# Nanobody swaps against a phage tail assembly chaperone

The surface covered by this nanobody combined a short strand, parts of several helices and the loops beside them, with nonpolar side chains lying among polar ones. It belonged to a phage tail assembly chaperone protein (E, or 41 or 14) from Aureimonas phyllosphaerae, and the sequence used may be one domain of it.

Target sequence: MRIDFTRTLQSINGVPLALEVNEDGTVKTPATLGSVATTAVMAPRVVNGETQAASGPEALRALSLSLRIYEATEPLEITAEDVVYLKERIAEHWTLPIVVGRAWQMLEGA

Starting nanobody: QVQLVESGGGLVQPGRSLRLSCAASGYPIRGSLVAWYRQAPGKQRELVASIELATYIYYADSVKGRFTISRDNGKNTVYLQMNSLKPEDTAVYYCNVQKGNYWGQGTQVTVSS

Modelled complex:
Amino acid sequence: MRIDFTRTLQSINGVPLALEVNEDGTVKTPATLGSVATTAVMAPRVVNGETQAASGPEALRALSLSLRIYEATEPLEITAEDVVYLKERIAEHWTLPIVVGRAWQMLEGA
Amino acid sequence: QVQLVESGGGLVQPGRSLRLSCAASGYPIRGSLVAWYRQAPGKQRELVASIELATYIYYADSVKGRFTISRDNGKNTVYLQMNSLKPEDTAVYYCNVQKGNYWGQGTQVTVSS
Repeated sequence: MRIDFTRTLQSINGVPLALEVNEDGTVKTPATLGSVATTAVMAPRVVNGETQAASGPEALRALSLSLRIYEATEPLEITAEDVVYLKERIAEHWTLPIVVGRAWQMLEGA
Repeated sequence: QVQLVESGGGLVQPGRSLRLSCAASGYPIRGSLVAWYRQAPGKQRELVASIELATYIYYADSVKGRFTISRDNGKNTVYLQMNSLKPEDTAVYYCNVQKGNYWGQGTQVTVSS
């Protein structure tokens, strides 16, 4: 599947979302599919209030995907398995329905 | 191990400003739902402000226009800028990361003549 990770997430009425803004209110870091996905997969998982250590294979998977996503300037080919993994991690990390819903739409080929 | 350390509290006169900091270790602040709560003596802990995205911020009505929550992802730190302080802002202020329900120890803010 070819996914454009540079797409910016938008509110219901089309206002761009931002991870960070400057002091003057301008966007410093846009909330793109890439930034939303990489933030999620690089965050520690939490179970019962305890941060879980990533296994070596999972850490490698998360890092490898994050590097590819970070470096991509064009739509990136990813496997269906990686799409499922990204959707799962995004839903685990983010709480806002606008973030999870927009990211899932994009990962499903919208 | 996740640790949250609040700082920046103190005794100030009404109308003055304070800036609280919440430094996190062992957990990334970027993209996390982080909140400031406060608890005055004899009262329940109340939500003051929260941030998940810079474009999705909540403020309690009692602090809107006076307090500003922000974060510096490079320092893994969340701030609460408190302007035009009033005696009713007197409380212990706590930082919270909702994922995992992590809390700091709190920092005292006292606003009095």

All structures were predicted, and every outcome came from comparing modelled interfaces, with nothing measured. Residues were numbered sequentially along each chain, without an antibody numbering scheme. Each trial was compared with the template, meaning the best design up to that point.

At the start, the binder's CDR2 lay against target Leu17 to Val21 and Trp94 to Val99. CDR1 met target Ala43, Pro44 and His93, while CDR3 reached target Val46, Thr51 and Glu92.

## Trial 1: Tyr58Thr

With Tyr58Thr in CDR2, computed binding went down, and the starting design remained the template. Binder Tyr58 had made no lasting contact with the target, and the threonine variant could not be placed reliably. No lost contact explained the result.

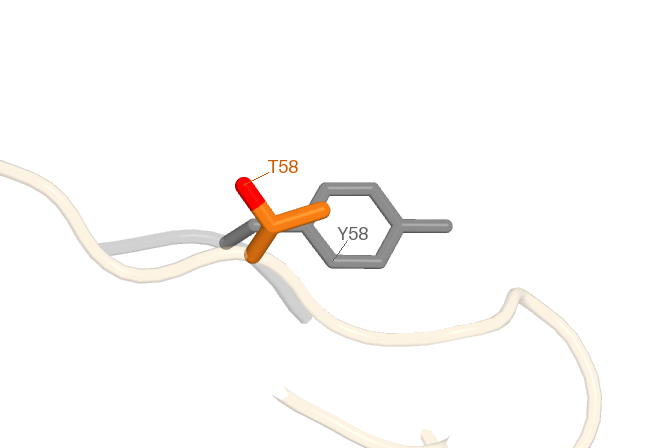
Tyr58Thr, with the old side chain in gray and the new in orange; target residues, blue in these close-ups, are too distant to be drawn here. Dashes in these pictures mark polar contacts in a single prediction; the text counts only contacts that most of the models share.

## Trial 2: Pro28Phe + Ile57Thr

Pro28Phe + Ile57Thr raised computed binding, and both swaps entered the template. In CDR1, Phe28 rested against target Ala43 and Pro44 as the proline had, offering that nonpolar patch a broader face. Binder position 57 had no regular partner before or after.

Binder Val2 gained contact with target Val46 and a backbone hydrogen bond with target Gly49. Binder Gly31 lost its hydrogen bond to target His93, and binder Leu53 and Tyr56 lost touch with target Leu96 and Leu17, respectively. Neither swap could be credited alone.

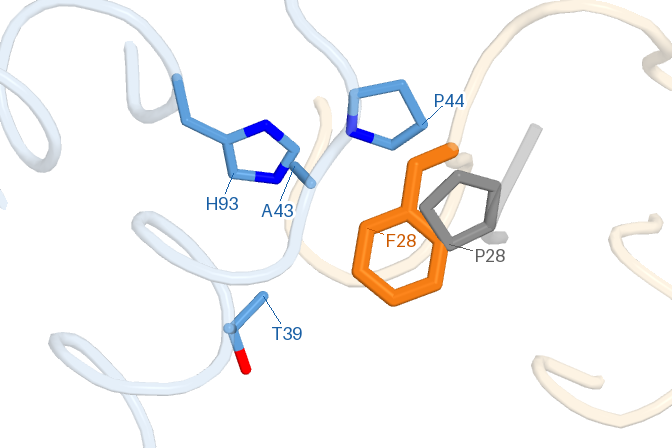
Pro28Phe beside target Thr39, Ala43, Pro44 and His93.

## Trial 3: Gln98Leu

Gln98Leu in CDR3 sent computed binding down and was not kept. The glutamine had no consistent partner, and the leucine only grazed target Thr95. In this pose, the nonpolar side chain apparently found little surface to cover.

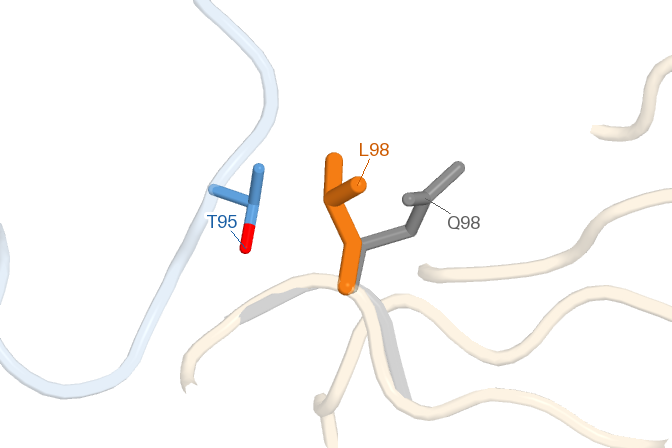
Gln98Leu near target Thr95.

## Trial 4: Glu52Tyr + Leu53Phe

Computed binding fell sharply with Glu52Tyr + Leu53Phe, and the pair was dropped. Binder Glu52 had lain along target Trp94, Thr95 and Leu96, hydrogen bonding to the backbone of the latter two. Binder Leu53 had nestled among target Leu17, Leu19, Ala31, Trp94 and Val99.

The variant had no dependable placement. The aromatic rings may have crowded this site, and tyrosine probably could not reproduce the carboxylate's hydrogen bonds.

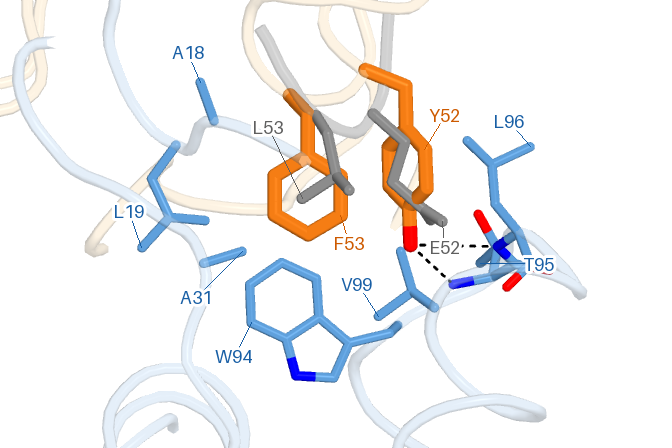
Glu52Tyr + Leu53Phe among target Leu19, Ala31, Trp94, Thr95, Leu96 and Val99.

## Trial 5: Phe28Glu + Leu53Arg

Phe28Glu + Leu53Arg brought a large drop in computed binding, leaving the template as it was. Both swaps put a charge where a nonpolar side chain had been: binder position 28 beside target Ala43 and Pro44, and position 53 in the hollow around target Leu17, Leu19 and Trp94. The prediction settled on no clear arrangement. Burying an unpaired charge is costly, so either swap could have been responsible.

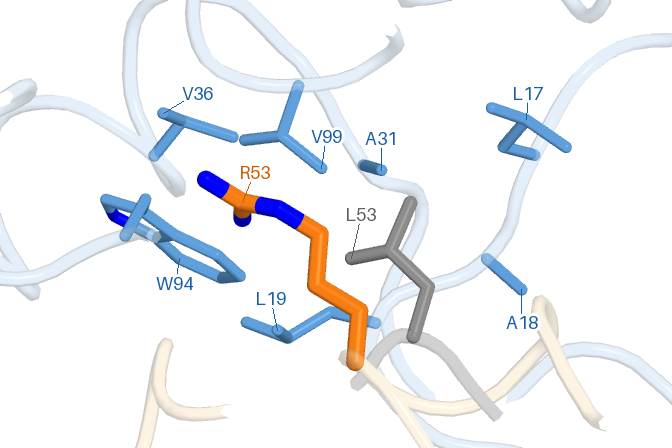
Leu53Arg, laid onto the template's pose, among target Leu17, Leu19, Ala31, Trp94 and Val99.

## Trial 6: Tyr58Thr

Tyr58Thr was tried on the template carrying Phe28 and Thr57, and computed binding went up. The swap was carried forward. Neither tyrosine nor threonine held a steady contact, but the binder shifted. Its Tyr27 settled against target Ala43 and Pro44, its Leu53 regained target Leu96, and its Val2 left target Val46 and Gly49.

The benefit seemed indirect, and the contrast with trial 1 suggested that it depended on the earlier swaps.

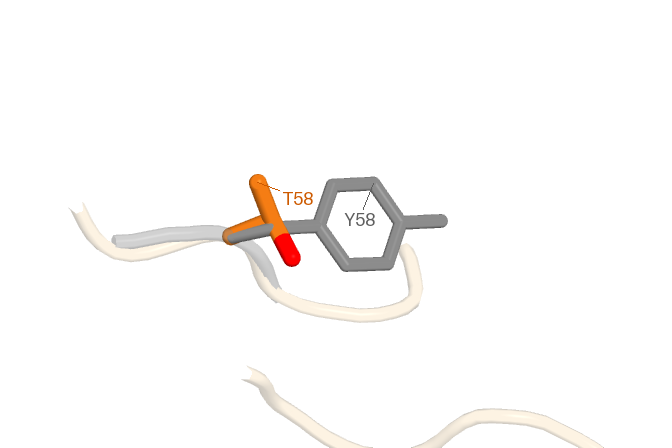
Tyr58Thr, with the old binder laid onto the new pose and no target residue near enough to draw.

## Trial 7: Leu33Phe + Tyr56Thr

Under Leu33Phe + Tyr56Thr, computed binding went down steeply, and neither swap was retained. Binder Leu33 had only brushed target Thr95, whereas phenylalanine pressed against Thr95 and Leu96. Binder Thr56 kept the tyrosine's contacts with target Leu17 and Leu96 but did not reach Ile98.

The pose moved. Binder Glu52 gained a hydrogen bond to the backbone of target Leu96, and binder Leu53 traded Leu96 for target Leu19 and Ala31. Binder Tyr27 came away from target Ala43 and Pro44, a loss that may have outweighed the gains.

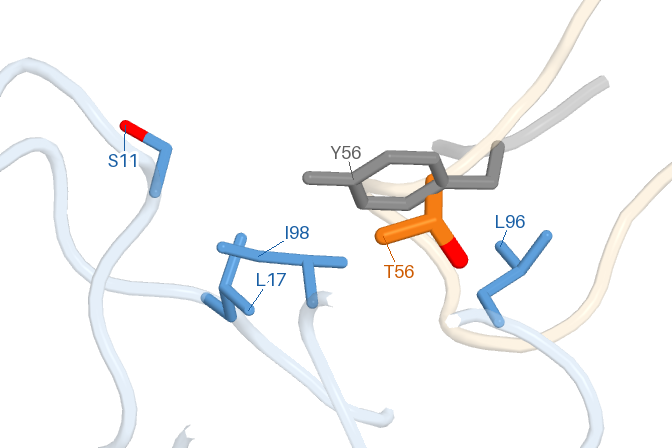
Tyr56Thr beside target Leu17, Leu96 and Ile98.

## Trial 8: Gly31Ser

Gly31Ser in CDR1 lowered computed binding greatly and was discarded. The glycine had skimmed target Leu19 and Trp94. Serine leaned on Leu19 and hydrogen bonded to its backbone, while binder Tyr56 lost target Leu17. The new bond evidently did not compensate, perhaps because the loop needed glycine's small size or backbone freedom.

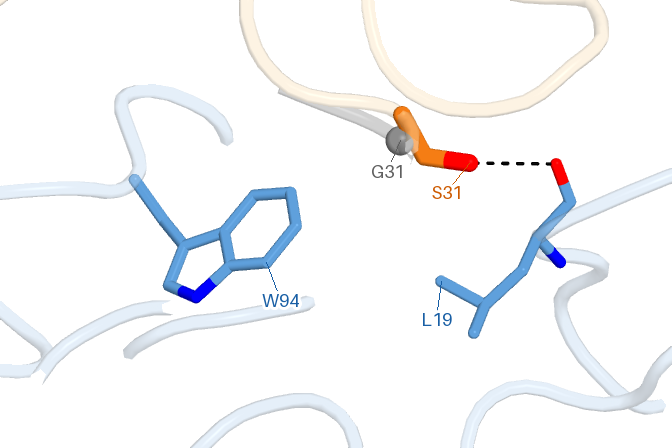
Gly31Ser next to target Leu19 and Trp94.

## Trial 9: Gln98Leu

When Gln98Leu was made on the template that now included Thr58, computed binding rose, and the variant became the new template. The glutamine had lightly touched target Thr95, but leucine lay against target Pro44, whose ring suits a nonpolar partner. Binder Tyr27 also gained contact with target His93, Lys99 with target Thr95, and Asn101 with target Val46.

The shift in trial 6 had plausibly brought Pro44 within reach, giving leucine a surface it had lacked in trial 3.

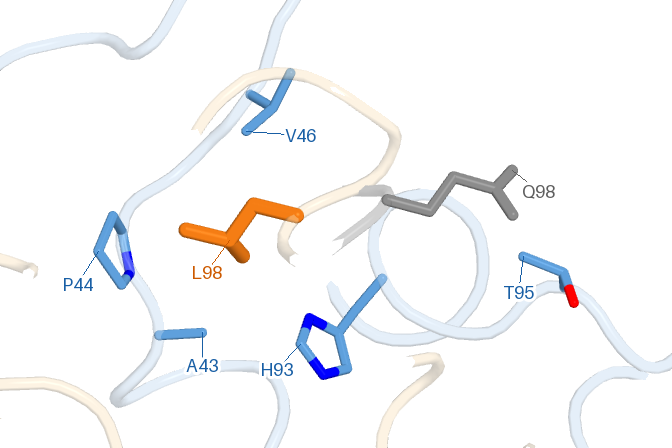
Gln98Leu amid target Ala43, Pro44, Val46, His93 and Thr95.

## Trial 10: Leu33Ser + Leu98Met

Leu33Ser + Leu98Met produced a steep fall in computed binding, so both leucines stayed. Binder Ser33 grazed target Thr95 just as leucine had. Met98 kept target Pro44 and extended to Ala43 and Val46, and binder Ala54 gained target Leu19.

These added contacts did not account for the fall. Leu33 may have supported the binder's own loops, but its role was not isolated.

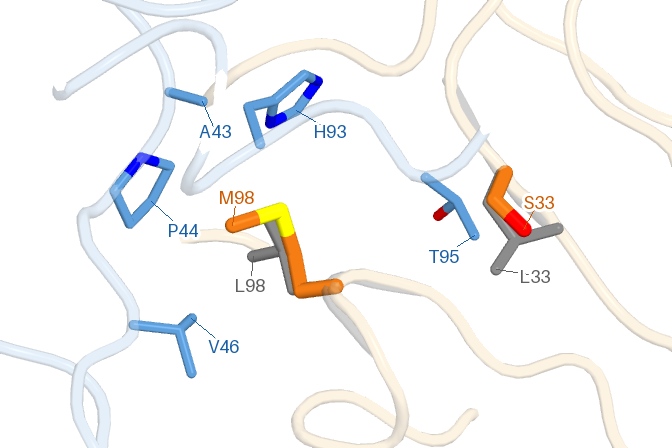
Leu33Ser + Leu98Met with target Ala43, Pro44, Val46, His93 and Thr95.

## Trial 11: Arg30Phe + Ser32Leu

Computed binding declined with Arg30Phe + Ser32Leu, and the template stood. Binder Arg30 had hydrogen bonded to target Thr38 and Thr39, whereas phenylalanine only skimmed target Leu19, Thr39 and Trp94. Leu32 replaced serine's hydrogen bond to target His93 with nonpolar contact against Thr39, His93 and Trp94.

Binder Tyr27 lost target His93 and Leu98 lost target Pro44. Binder Lys99 touched target Glu92 but no longer bonded to its backbone, and Leu33 settled on target Thr95. The added bulk may have unsettled the neighboring loops.

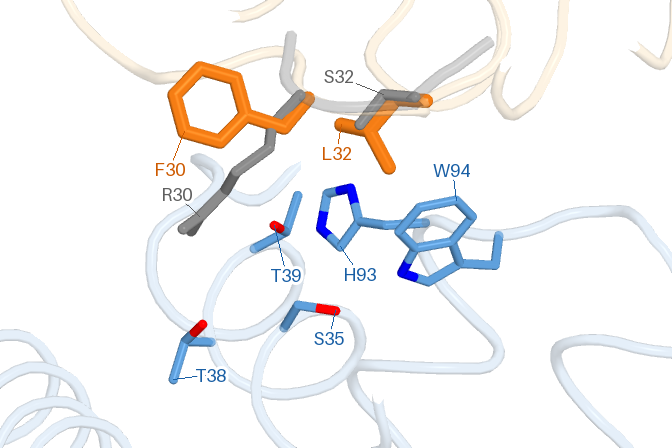
Arg30Phe + Ser32Leu beside target Thr38, Thr39, His93 and Trp94.

## Trial 12: Arg30Pro

Arg30Pro left computed binding about level and was not adopted. Proline gave up the hydrogen bonds to target Thr38 and Thr39 and made only glancing contact with target Leu19, Thr39 and Trp94. Those bonds therefore seemed dispensable, which cast suspicion on Ser32Leu in the preceding trial without clearing the phenylalanine.

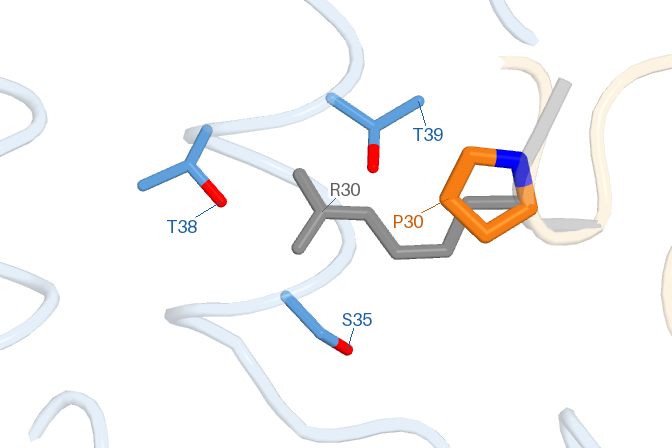
Arg30Pro near target Ser35, Thr38 and Thr39.

## Trial 13: Tyr27Arg

Tyr27Arg drove computed binding far down and was set aside. The tyrosine had covered target Ala43, Pro44 and His93 and hydrogen bonded to the histidine. Arginine held none of these contacts. A flexible, charged side chain was apparently a poor substitute for a flat ring with a hydroxyl at its tip.

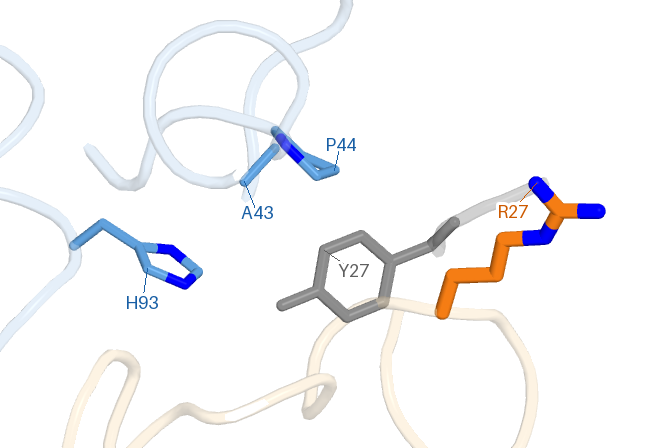
Tyr27Arg facing target Ala43, Pro44 and His93.

## Trial 14: Tyr27Arg + Leu33Ile

With Tyr27Arg + Leu33Ile, computed binding dropped heavily, and the template was unchanged. The variant could not be positioned with confidence. Losing the tyrosine's hold on target Ala43, Pro44 and His93 was probably enough, given trial 13. Little could be inferred about isoleucine at binder position 33, where leucine had just brushed target Thr95.

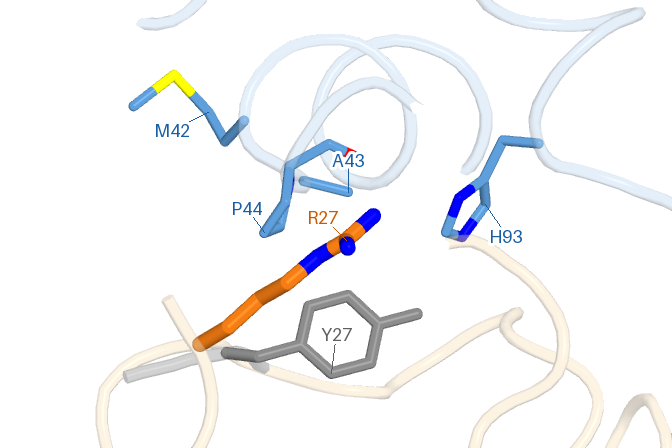
Tyr27Arg, laid onto the template's pose, near target Met42, Ala43, Pro44 and His93.

## Trial 15: Ser32Pro

Ser32Pro took computed binding down and was not carried forward. Proline sat against target Thr39, His93 and Trp94 but lost serine's hydrogen bond to His93. Binder Lys99 gained a bond to the backbone of target Ala91, and binder Asp72 moved away from the like-charged target Glu20, yet these changes did not make up the loss. Together with trial 11, this suggested that position 32 favored a small hydrogen-bonding side chain.

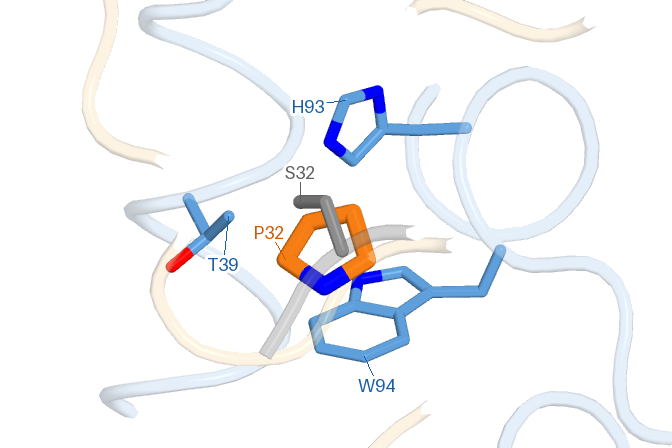
Ser32Pro against target Thr39, His93 and Trp94.

## Trial 16: Gly31Met

Computed binding went down by a wide margin with Gly31Met, which was not kept. Methionine lay against target Leu19 and Trp94, where glycine had made only faint contact, but binder Tyr27 and Lys99 both lost their contact with target His93. As with serine, a side chain here added contact locally and cost contact elsewhere, suggesting there was little room for one.

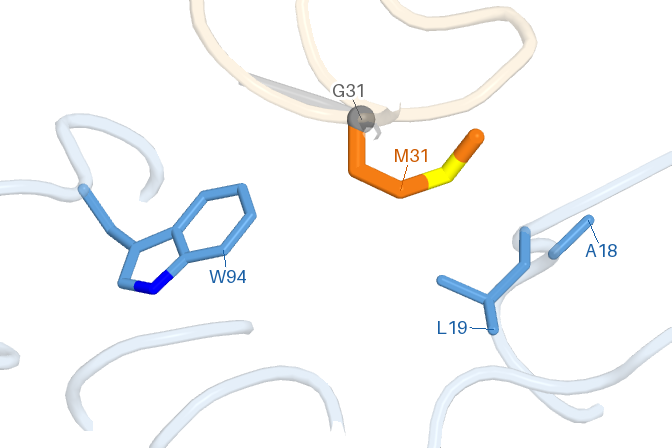
Gly31Met beside target Ala18, Leu19 and Trp94.

## The final design and what the target wants

The best design was the template from trial 9, carrying Pro28Phe + Ile57Thr + Tyr58Thr + Gln98Leu. Its computed binding was far above that of the start, and its predicted interface was moderately confident.

Final nanobody: QVQLVESGGGLVQPGRSLRLSCAASGYFIRGSLVAWYRQAPGKQRELVASIELATYTTYADSVKGRFTISRDNGKNTVYLQMNSLKPEDTAVYYCNVLKGNYWGQGTQVTVSS

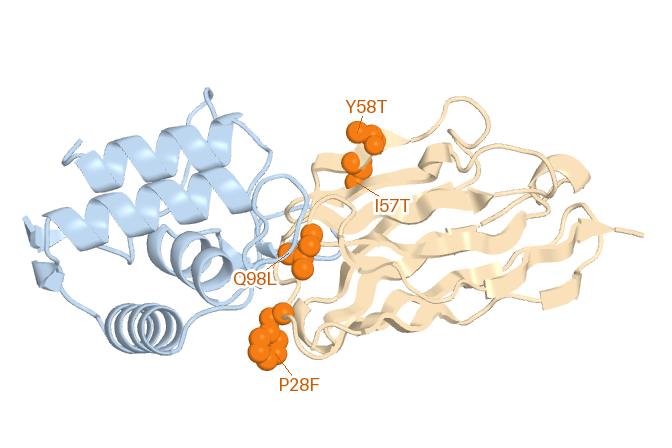
The final complex, with the target in pale blue, the binder in pale orange and the side chains that differ from the start as orange spheres.

The predictions favored a binder that held two neighboring patches. At target Ala43, Pro44 and His93, they favored aromatic Tyr27, small polar Ser32 and nonpolar Leu98, with Lys99 bonding to the backbone of target Glu92. At the patch around target Leu17 and Trp94 to Val99, they favored Glu52 for hydrogen bonds to target Thr95, and Leu53 and Tyr56 for nonpolar cover, although these three were only changed in paired swaps. Binder Ala54 added a backbone bond to target Ala18.

Binder position 30 tolerated proline, while the benefits of Thr58 and Leu98 depended on the surrounding template. The predictions argued against any side chain tried at position 31, nonpolar replacements for Ser32 and arginine in place of Tyr27. Less directly, they also disfavored replacing Leu33, adding charge at positions 28 and 53, or placing aromatic rings at 52 and 53.